User: The target is ribonuclease VapC: MSYSLDTNVLLFASDRSSARHRAARAFLESCASSPEVLCLTWQTLMGYLRIATHPGIFTSPLSPDEAWANIDALLSLPHVRVVTEQDGFPDAYRHVTAGTTVRANLVPDAHLAALLFQNGVRTLYSNDRDFRKFESLDVRDPFA

The starting minibinder is: MTLPSGNIKDVFLERSPRSPRRYRLYVEYRDGRPAILFPLLEPLDEAEERLAEARERLRERNQ

Co-folded model of the target and the binder:
Amino acid sequence: MSYSLDTNVLLFASDRSSARHRAARAFLESCASSPEVLCLTWQTLMGYLRIATHPGIFTSPLSPDEAWANIDALLSLPHVRVVTEQDGFPDAYRHVTAGTTVRANLVPDAHLAALLFQNGVRTLYSNDRDFRKFESLDVRDPFA
Amino acid sequence: MTLPSGNIKDVFLERSPRSPRRYRLYVEYRDGRPAILFPLLEPLDEAEERLAEARERLRERNQ
Repeated sequence: MSYSLDTNVLLFASDRSSARHRAARAFLESCASSPEVLCLTWQTLMGYLRIATHPGIFTSPLSPDEAWANIDALLSLPHVRVVTEQDGFPDAYRHVTAGTTVRANLVPDAHLAALLFQNGVRTLYSNDRDFRKFESLDVRDPFA
Repeated sequence: MTLPSGNIKDVFLERSPRSPRRYRLYVEYRDGRPAILFPLLEPLDEAEERLAEARERLRERNQ
């Protein structure tokens, strides 16, 4: 079985001031010990890098080197893979968006949904309700 | 915090070579094999806090 997670899980785990910090830590601890394959994407990782280093958004922003060290740490886990867009991506995107209107700020979410669809990844751990619009995804709350 | 299953000998920190003020939390099994307990790196004070918590959980398991 494989699954993915969104940027917010990583951000909460890096932000001690967040009310969700301990729950996000516990979730990532379970990922580290799980035999299930965690599929990460560069969209998720770059989103983490952008926000975690942002002094106007993150309470205690990381330096770029610190954020990269966390990315490297995640990629070093034995059951972690990076998945990427495949041939036929435009058709995959149109498929996952067929049931909903996607514009503006939803486009990055649809991109992620299409990328995961192409790679056979259905389960996405996210507390962001916007992902529930994509029927190809089984969206689960990592903090339940 | 929940420890992974298996015969855990110890919990320890390893300093990141790429980020020398940050640490990662590991378990060591009795056969000597290490495994990552928490994948992200943390400053020393936070890492020591988690280490103490993990050691308390290990003591509770062994009672």

All structures, and all verdicts on whether a change helps or hurts binding, are computed rather than measured.

The first step makes F38->N and L40->W in a binder loop. F38 rests against target R25, L28 and E29, and L40 against A13, L28, N70 and L74. Is the prediction better, worse or a tie?

Model: Far worse, with no reliable bound structure. Asparagine may offer too little nonpolar surface, or tryptophan too much bulk. The starting design remains the parent, the best so far on which each change is made.

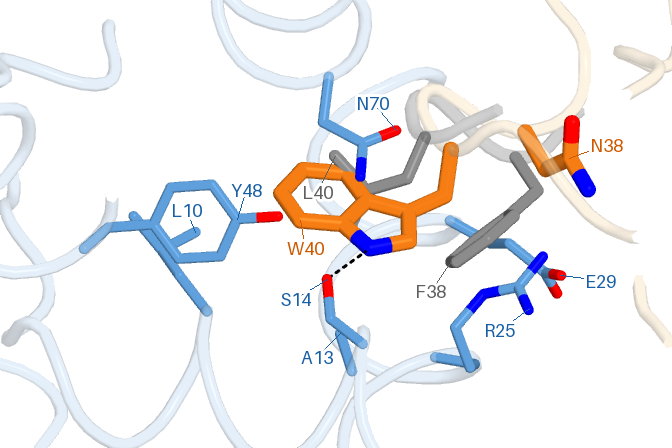
F38->N and L40->W, old side chains gray and new ones orange, with target A13, R25, E29 and N70 in blue. The close-ups each come from a single predicted structure, whose polar contacts are dashed; the text goes by what most predictions agree on, which may be fewer bonds.

User: Binder R24, on the second strand, touches target A73 and hydrogen-bonds to its backbone and to S76. Would R24->F leave binding unaffected?

Model: No, predicted binding drops sharply, and the binder's placement becomes uncertain. A phenyl ring cannot supply those hydrogen bonds, which probably matters.

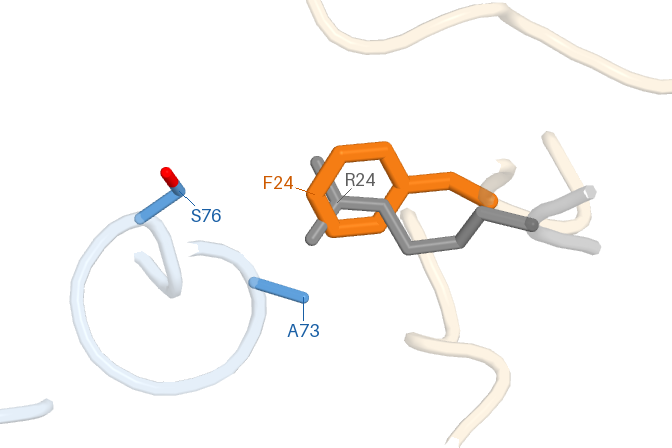
R24->F beside target A73 and S76.

User: Binder loop residue L41 contacts target A69, and its backbone hydrogen-bonds to N70. Does L41->R retain, exceed or fall short of the parent's binding?

Model: It is predicted to fall far short. No dependable complex emerges, perhaps because a long, charged side chain fits poorly against this helix.

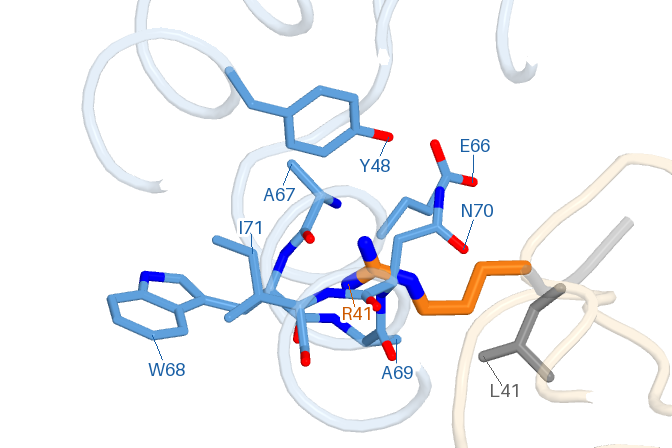
L41->R, overlaid on the parent's pose, near target E66, A69 and N70.

User: How do F38->H and L40->K rate, replacing two residues that meet target L28: better, worse or tie?

Model: Far worse in the prediction, with no clear docking. Both add polarity, which likely suits this largely nonpolar patch badly.

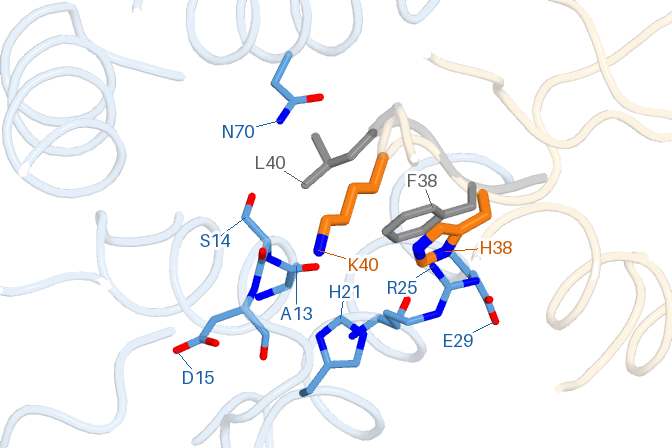
F38->H and L40->K, overlaid near target A13, R25, E29 and N70.

User: Binder L37 grazes target E29 and A32, next to F38's patch. Is binding unchanged by L37->A with F38->R?

Model: No, it is expected to drop steeply, and the new contacts are unresolved. Arginine might repel target R25, though the two changes cannot be separated.

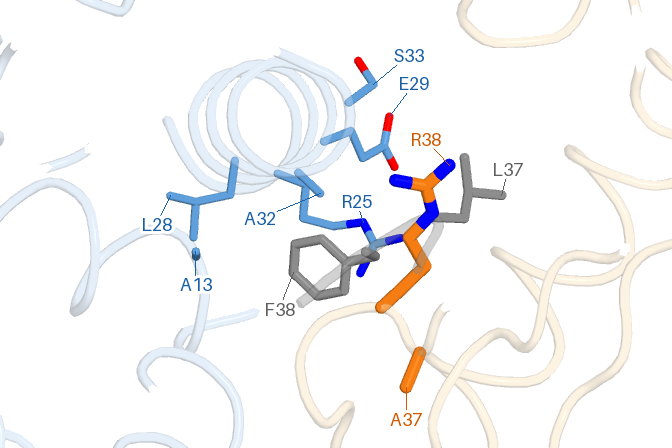
L37->A and F38->R, overlaid near target R25, L28, E29 and A32.

User: Binder loop residue P39 nestles against target L28, L74 and L77. Does P39->M match, beat or trail the parent?

Model: It trails badly in predicted binding and finds no settled position. Methionine is also nonpolar, so proline's compact shape or rigidity may be what counts.

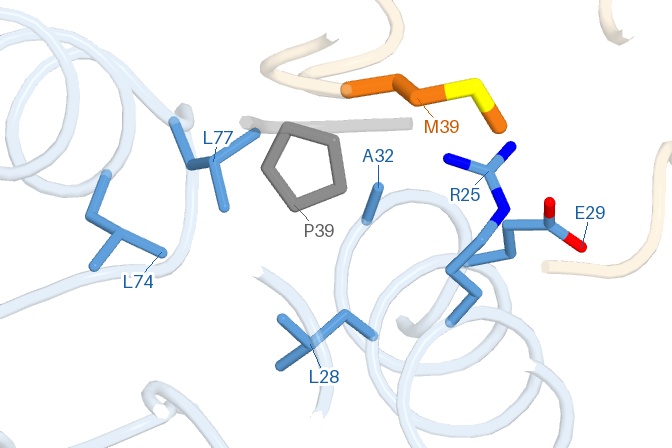
P39->M, overlaid near target L28, L74 and L77.

User: Binder R18 forms a salt bridge with target D72. Tag R18->Y plus P39->E, at the leucine patch, as better, worse or tie.

Model: Far worse, as modelled, without a trustworthy complex. Losing the bridge and putting a charge among leucines could each contribute.

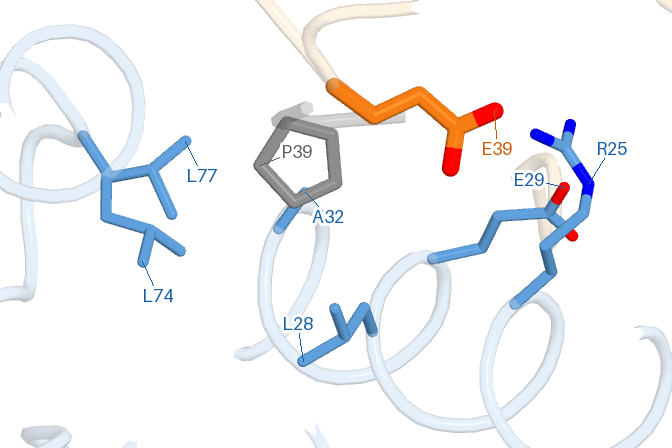
P39->E, overlaid near target L28, L74 and L77.

User: Would P39->F alone, facing those same leucines, leave binding as it is?

Model: No, computed binding drops, and the arrangement is uncertain. Again, a larger hydrophobic residue seems a poor substitute for proline's backbone-constraining ring.

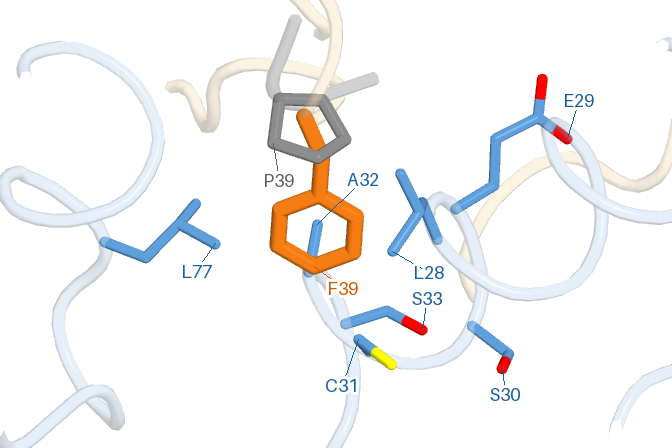
P39->F, overlaid near target L28, A32 and L77.

User: Binder strand residues Y26 and A35 make no consistent target contact. Does Y26->K with A35->S retain, exceed or fall short of the parent's binding?

Model: It falls short in the prediction, with no reliable placement. Interface contacts don't explain this; the binder's own fold may suffer.

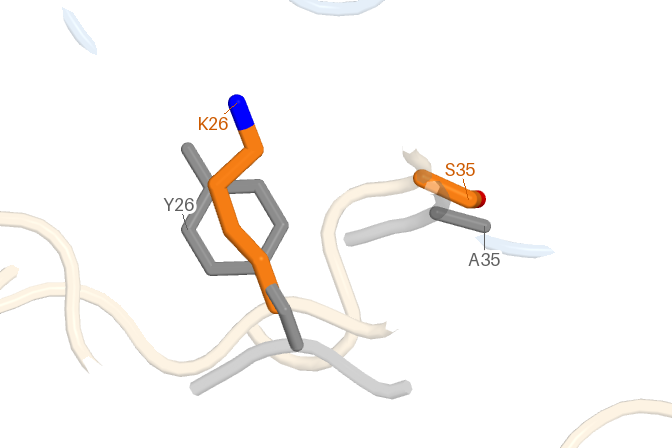
Y26->K and A35->S, with no target residue close enough to draw.

User: Next come R22->V and F38->L. Binder R22 touches and salt-bridges target E66, while F38 lies on target R25, L28 and E29. Better, worse or tie?

Model: The prediction is far worse, with no well-defined complex. Valine cannot keep the bridge, and leucine may cover the helix less well than phenylalanine's broad ring.

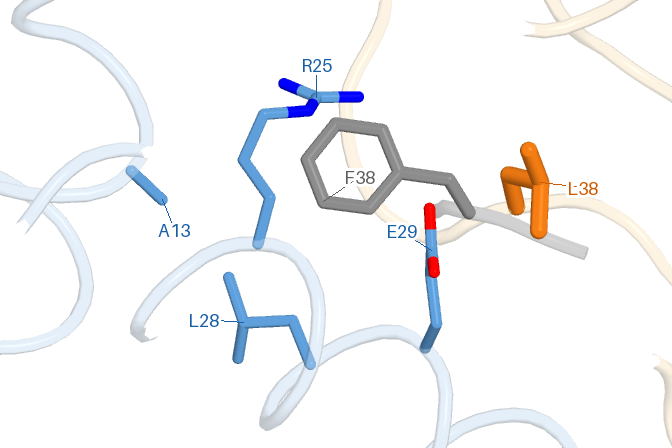
F38->L beside target A13, R25, L28 and E29.

User: Binder R50, on the first helix, leans on target R25 and sits close to the like charges of both R25 and R16. Would R50->Y, with P39->I at the leucine patch, leave binding unaffected?

Model: No, modelled binding falls a long way, and the new contacts cannot be assigned. Given the other replacements of P39, losing proline is a plausible cause, but the effect of R50->Y is not isolated.

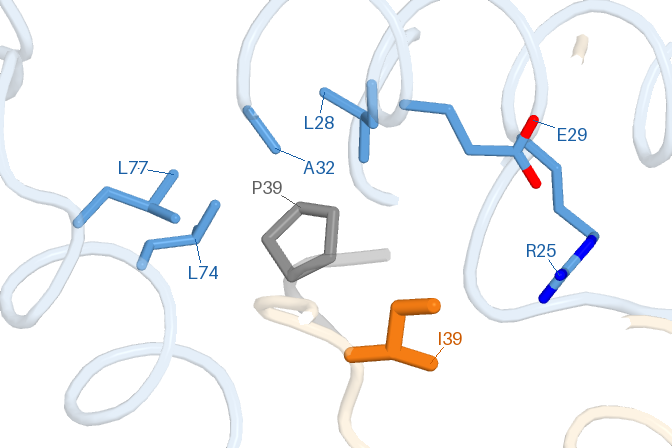
P39->I, overlaid near target L28, L74 and L77.

User: Binder I36, on the third strand, touches target L77, and F38 covers target R25, L28 and E29. Does I36->V with F38->Y retain, exceed or fall short of the parent's binding?

Model: It exceeds it in the prediction and becomes the parent. V36 still meets L77, and Y38 still covers R25, L28 and E29, although binder L40 loses target A13. Tyrosine may help by keeping the ring while adding a hydroxyl near charged residues, but neither change is tested alone.

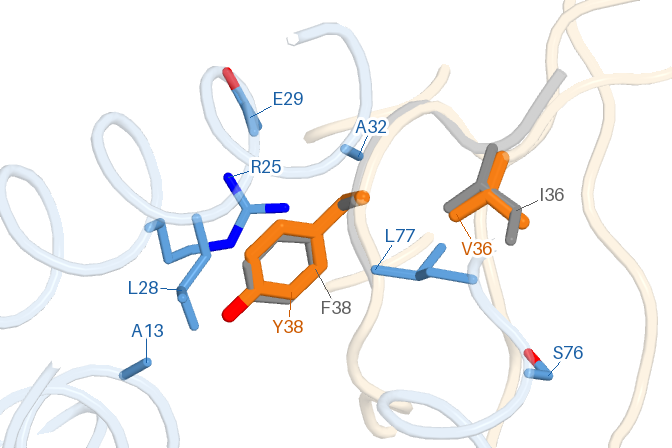
I36->V and F38->Y beside target R25, L28, E29 and L77.

User: Binder loop residue E42 forms a salt bridge with target R25. Is E42->M better, worse or a tie?

Model: Far better, as computed, so the parent now carries V36, Y38 and M42. Methionine only brushes R25. Elsewhere, the backbone of binder T2 gains a hydrogen bond to target S33, and binder S19 now touches and hydrogen-bonds to target E66. Binder R24 loses its hydrogen bonds to target A73 and S76, and binder P39 leaves target L28. The gain may come from the interface settling differently, since methionine itself makes so little contact.

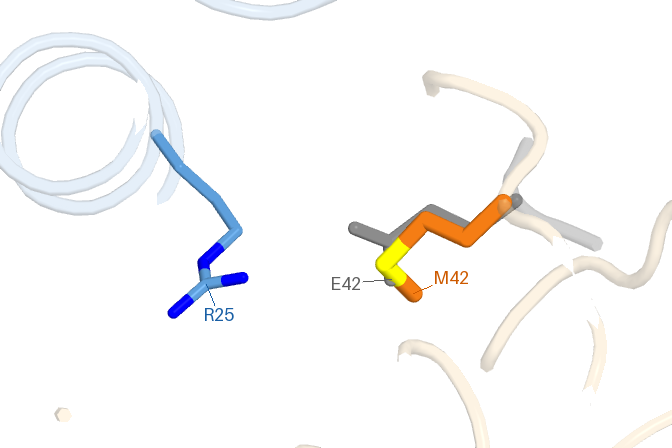
E42->M beside target R25.

User: In this parent, binder loop residue R18 lies against target D65 and A69 and salt-bridges D72. Binder R50 rests on the like-charged target R25 and pairs with E29. Is binding unaffected by R18->D with R50->I?

Model: No, it is predicted to drop. D18 still touches D65 and A69, and I50 still touches R25, but both salt bridges are gone. So are the bond from binder T2 to target S33 and a bridge from binder E49 to target R25. The lost charge pairs probably outweigh any relief of repulsion at R25, though the blame cannot be divided between the changes.

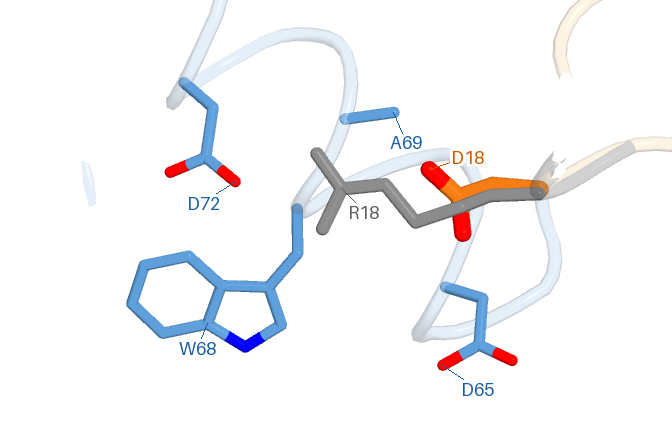
R18->D beside target D65, W68, A69 and D72.

User: Binder R22, in a loop, now touches target L62 and still salt-bridges E66. Does R22->E match, beat or trail the parent?

Model: Its predicted binding trails far behind. E22 puts a negative charge next to E66, and repulsion is the likely cause. Binder R24 and P39 recover their earlier contacts, while binder T2 and S19 lose those that appear with E42->M.

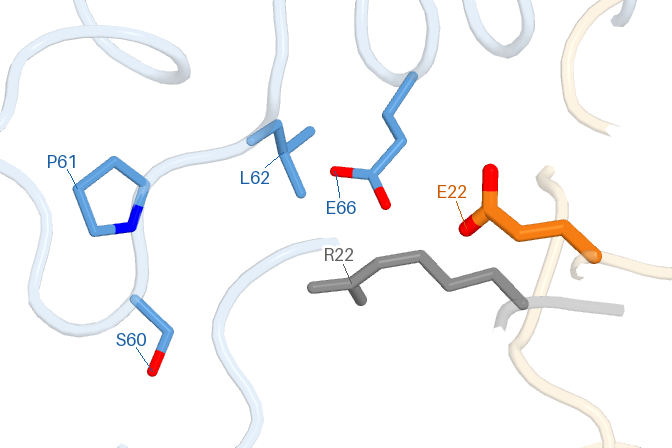
R22->E beside target S60, P61, L62 and E66.

User: Binder P4, in the N-terminal loop, makes only glancing contact with target S33. How does P4->Q rate: better, worse or tie?

Model: Far worse in the prediction, with the bound position left in doubt. So faint a contact doesn't explain the loss; proline may hold this end of the chain in shape.

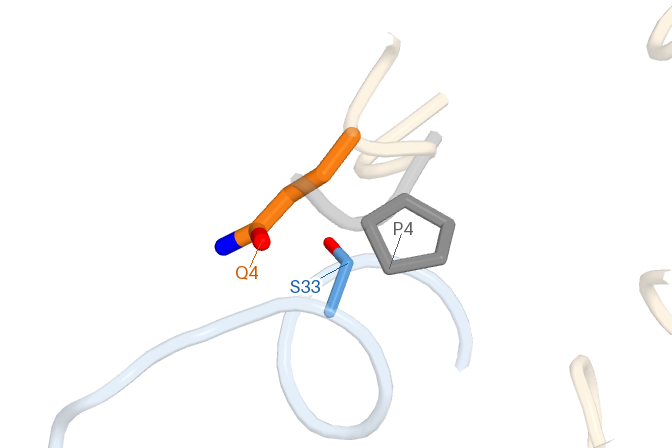
P4->Q, overlaid near target S33.

User: In the same loop, binder T2 hydrogen-bonds to target S33 through its backbone. Would T2->V leave binding as it is?

Model: No, computed binding drops sharply, and no reliable complex appears. Valine has a similar shape and the same backbone, so that bond alone doesn't explain it. Threonine's hydroxyl may help position the loop.

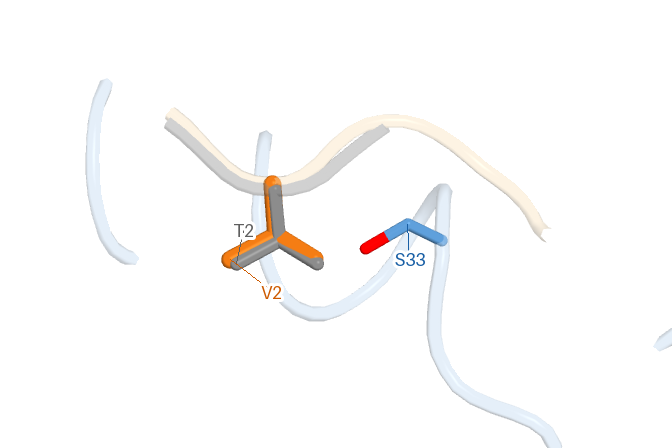
T2->V, overlaid near target S33.

User: Which design comes out best overall?

Model: The one carrying I36->V, F38->Y and E42->M. It is predicted to bind far better than the start, and its interface is modelled with confidence.

Its sequence is: MTLPSGNIKDVFLERSPRSPRRYRLYVEYRDGRPAVLYPLLMPLDEAEERLAEARERLRERNQ

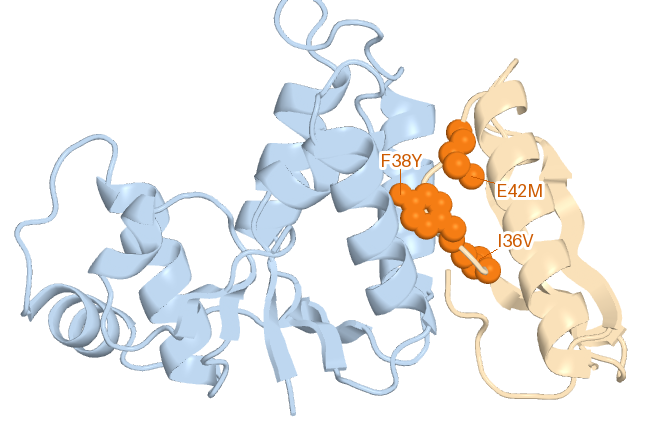
The final complex, with the target pale blue, the binder pale orange and the side chains of V36, Y38 and M42 as orange spheres.

User: What does this target want from a binder?

Model: The predictions favor a largely nonpolar stretch at binder positions 36 to 41, laid across the target's helices. That means a branched aliphatic residue at 36 against L77, a six-membered aromatic ring at 38 over R25, L28 and E29, and proline at 39 against A73, L74 and L77. Leucine stays at 40, by target A13 and L28, and at 41, whose backbone bonds to target N70. At 42, methionine is favored over glutamate, even at the cost of a salt bridge.

Around that core, they favor complementary charges: binder R18 and R22 paired with target D72 and E66, and binder R24 hydrogen-bonding to the backbone of target A69. Binder D45, E46 and E49 pair with the target's basic patch of R16, R22 and R25, though no step tests them.

They argue against replacing P39, even with a hydrophobic residue, and against a charge at 41, an acid at 22 or phenylalanine at 24. Small polar or charged residues at 38, and bulk or charge at 40, also look unfavorable, though only in paired changes. Binder T2 and P4 appear worth keeping despite their limited contact with the target.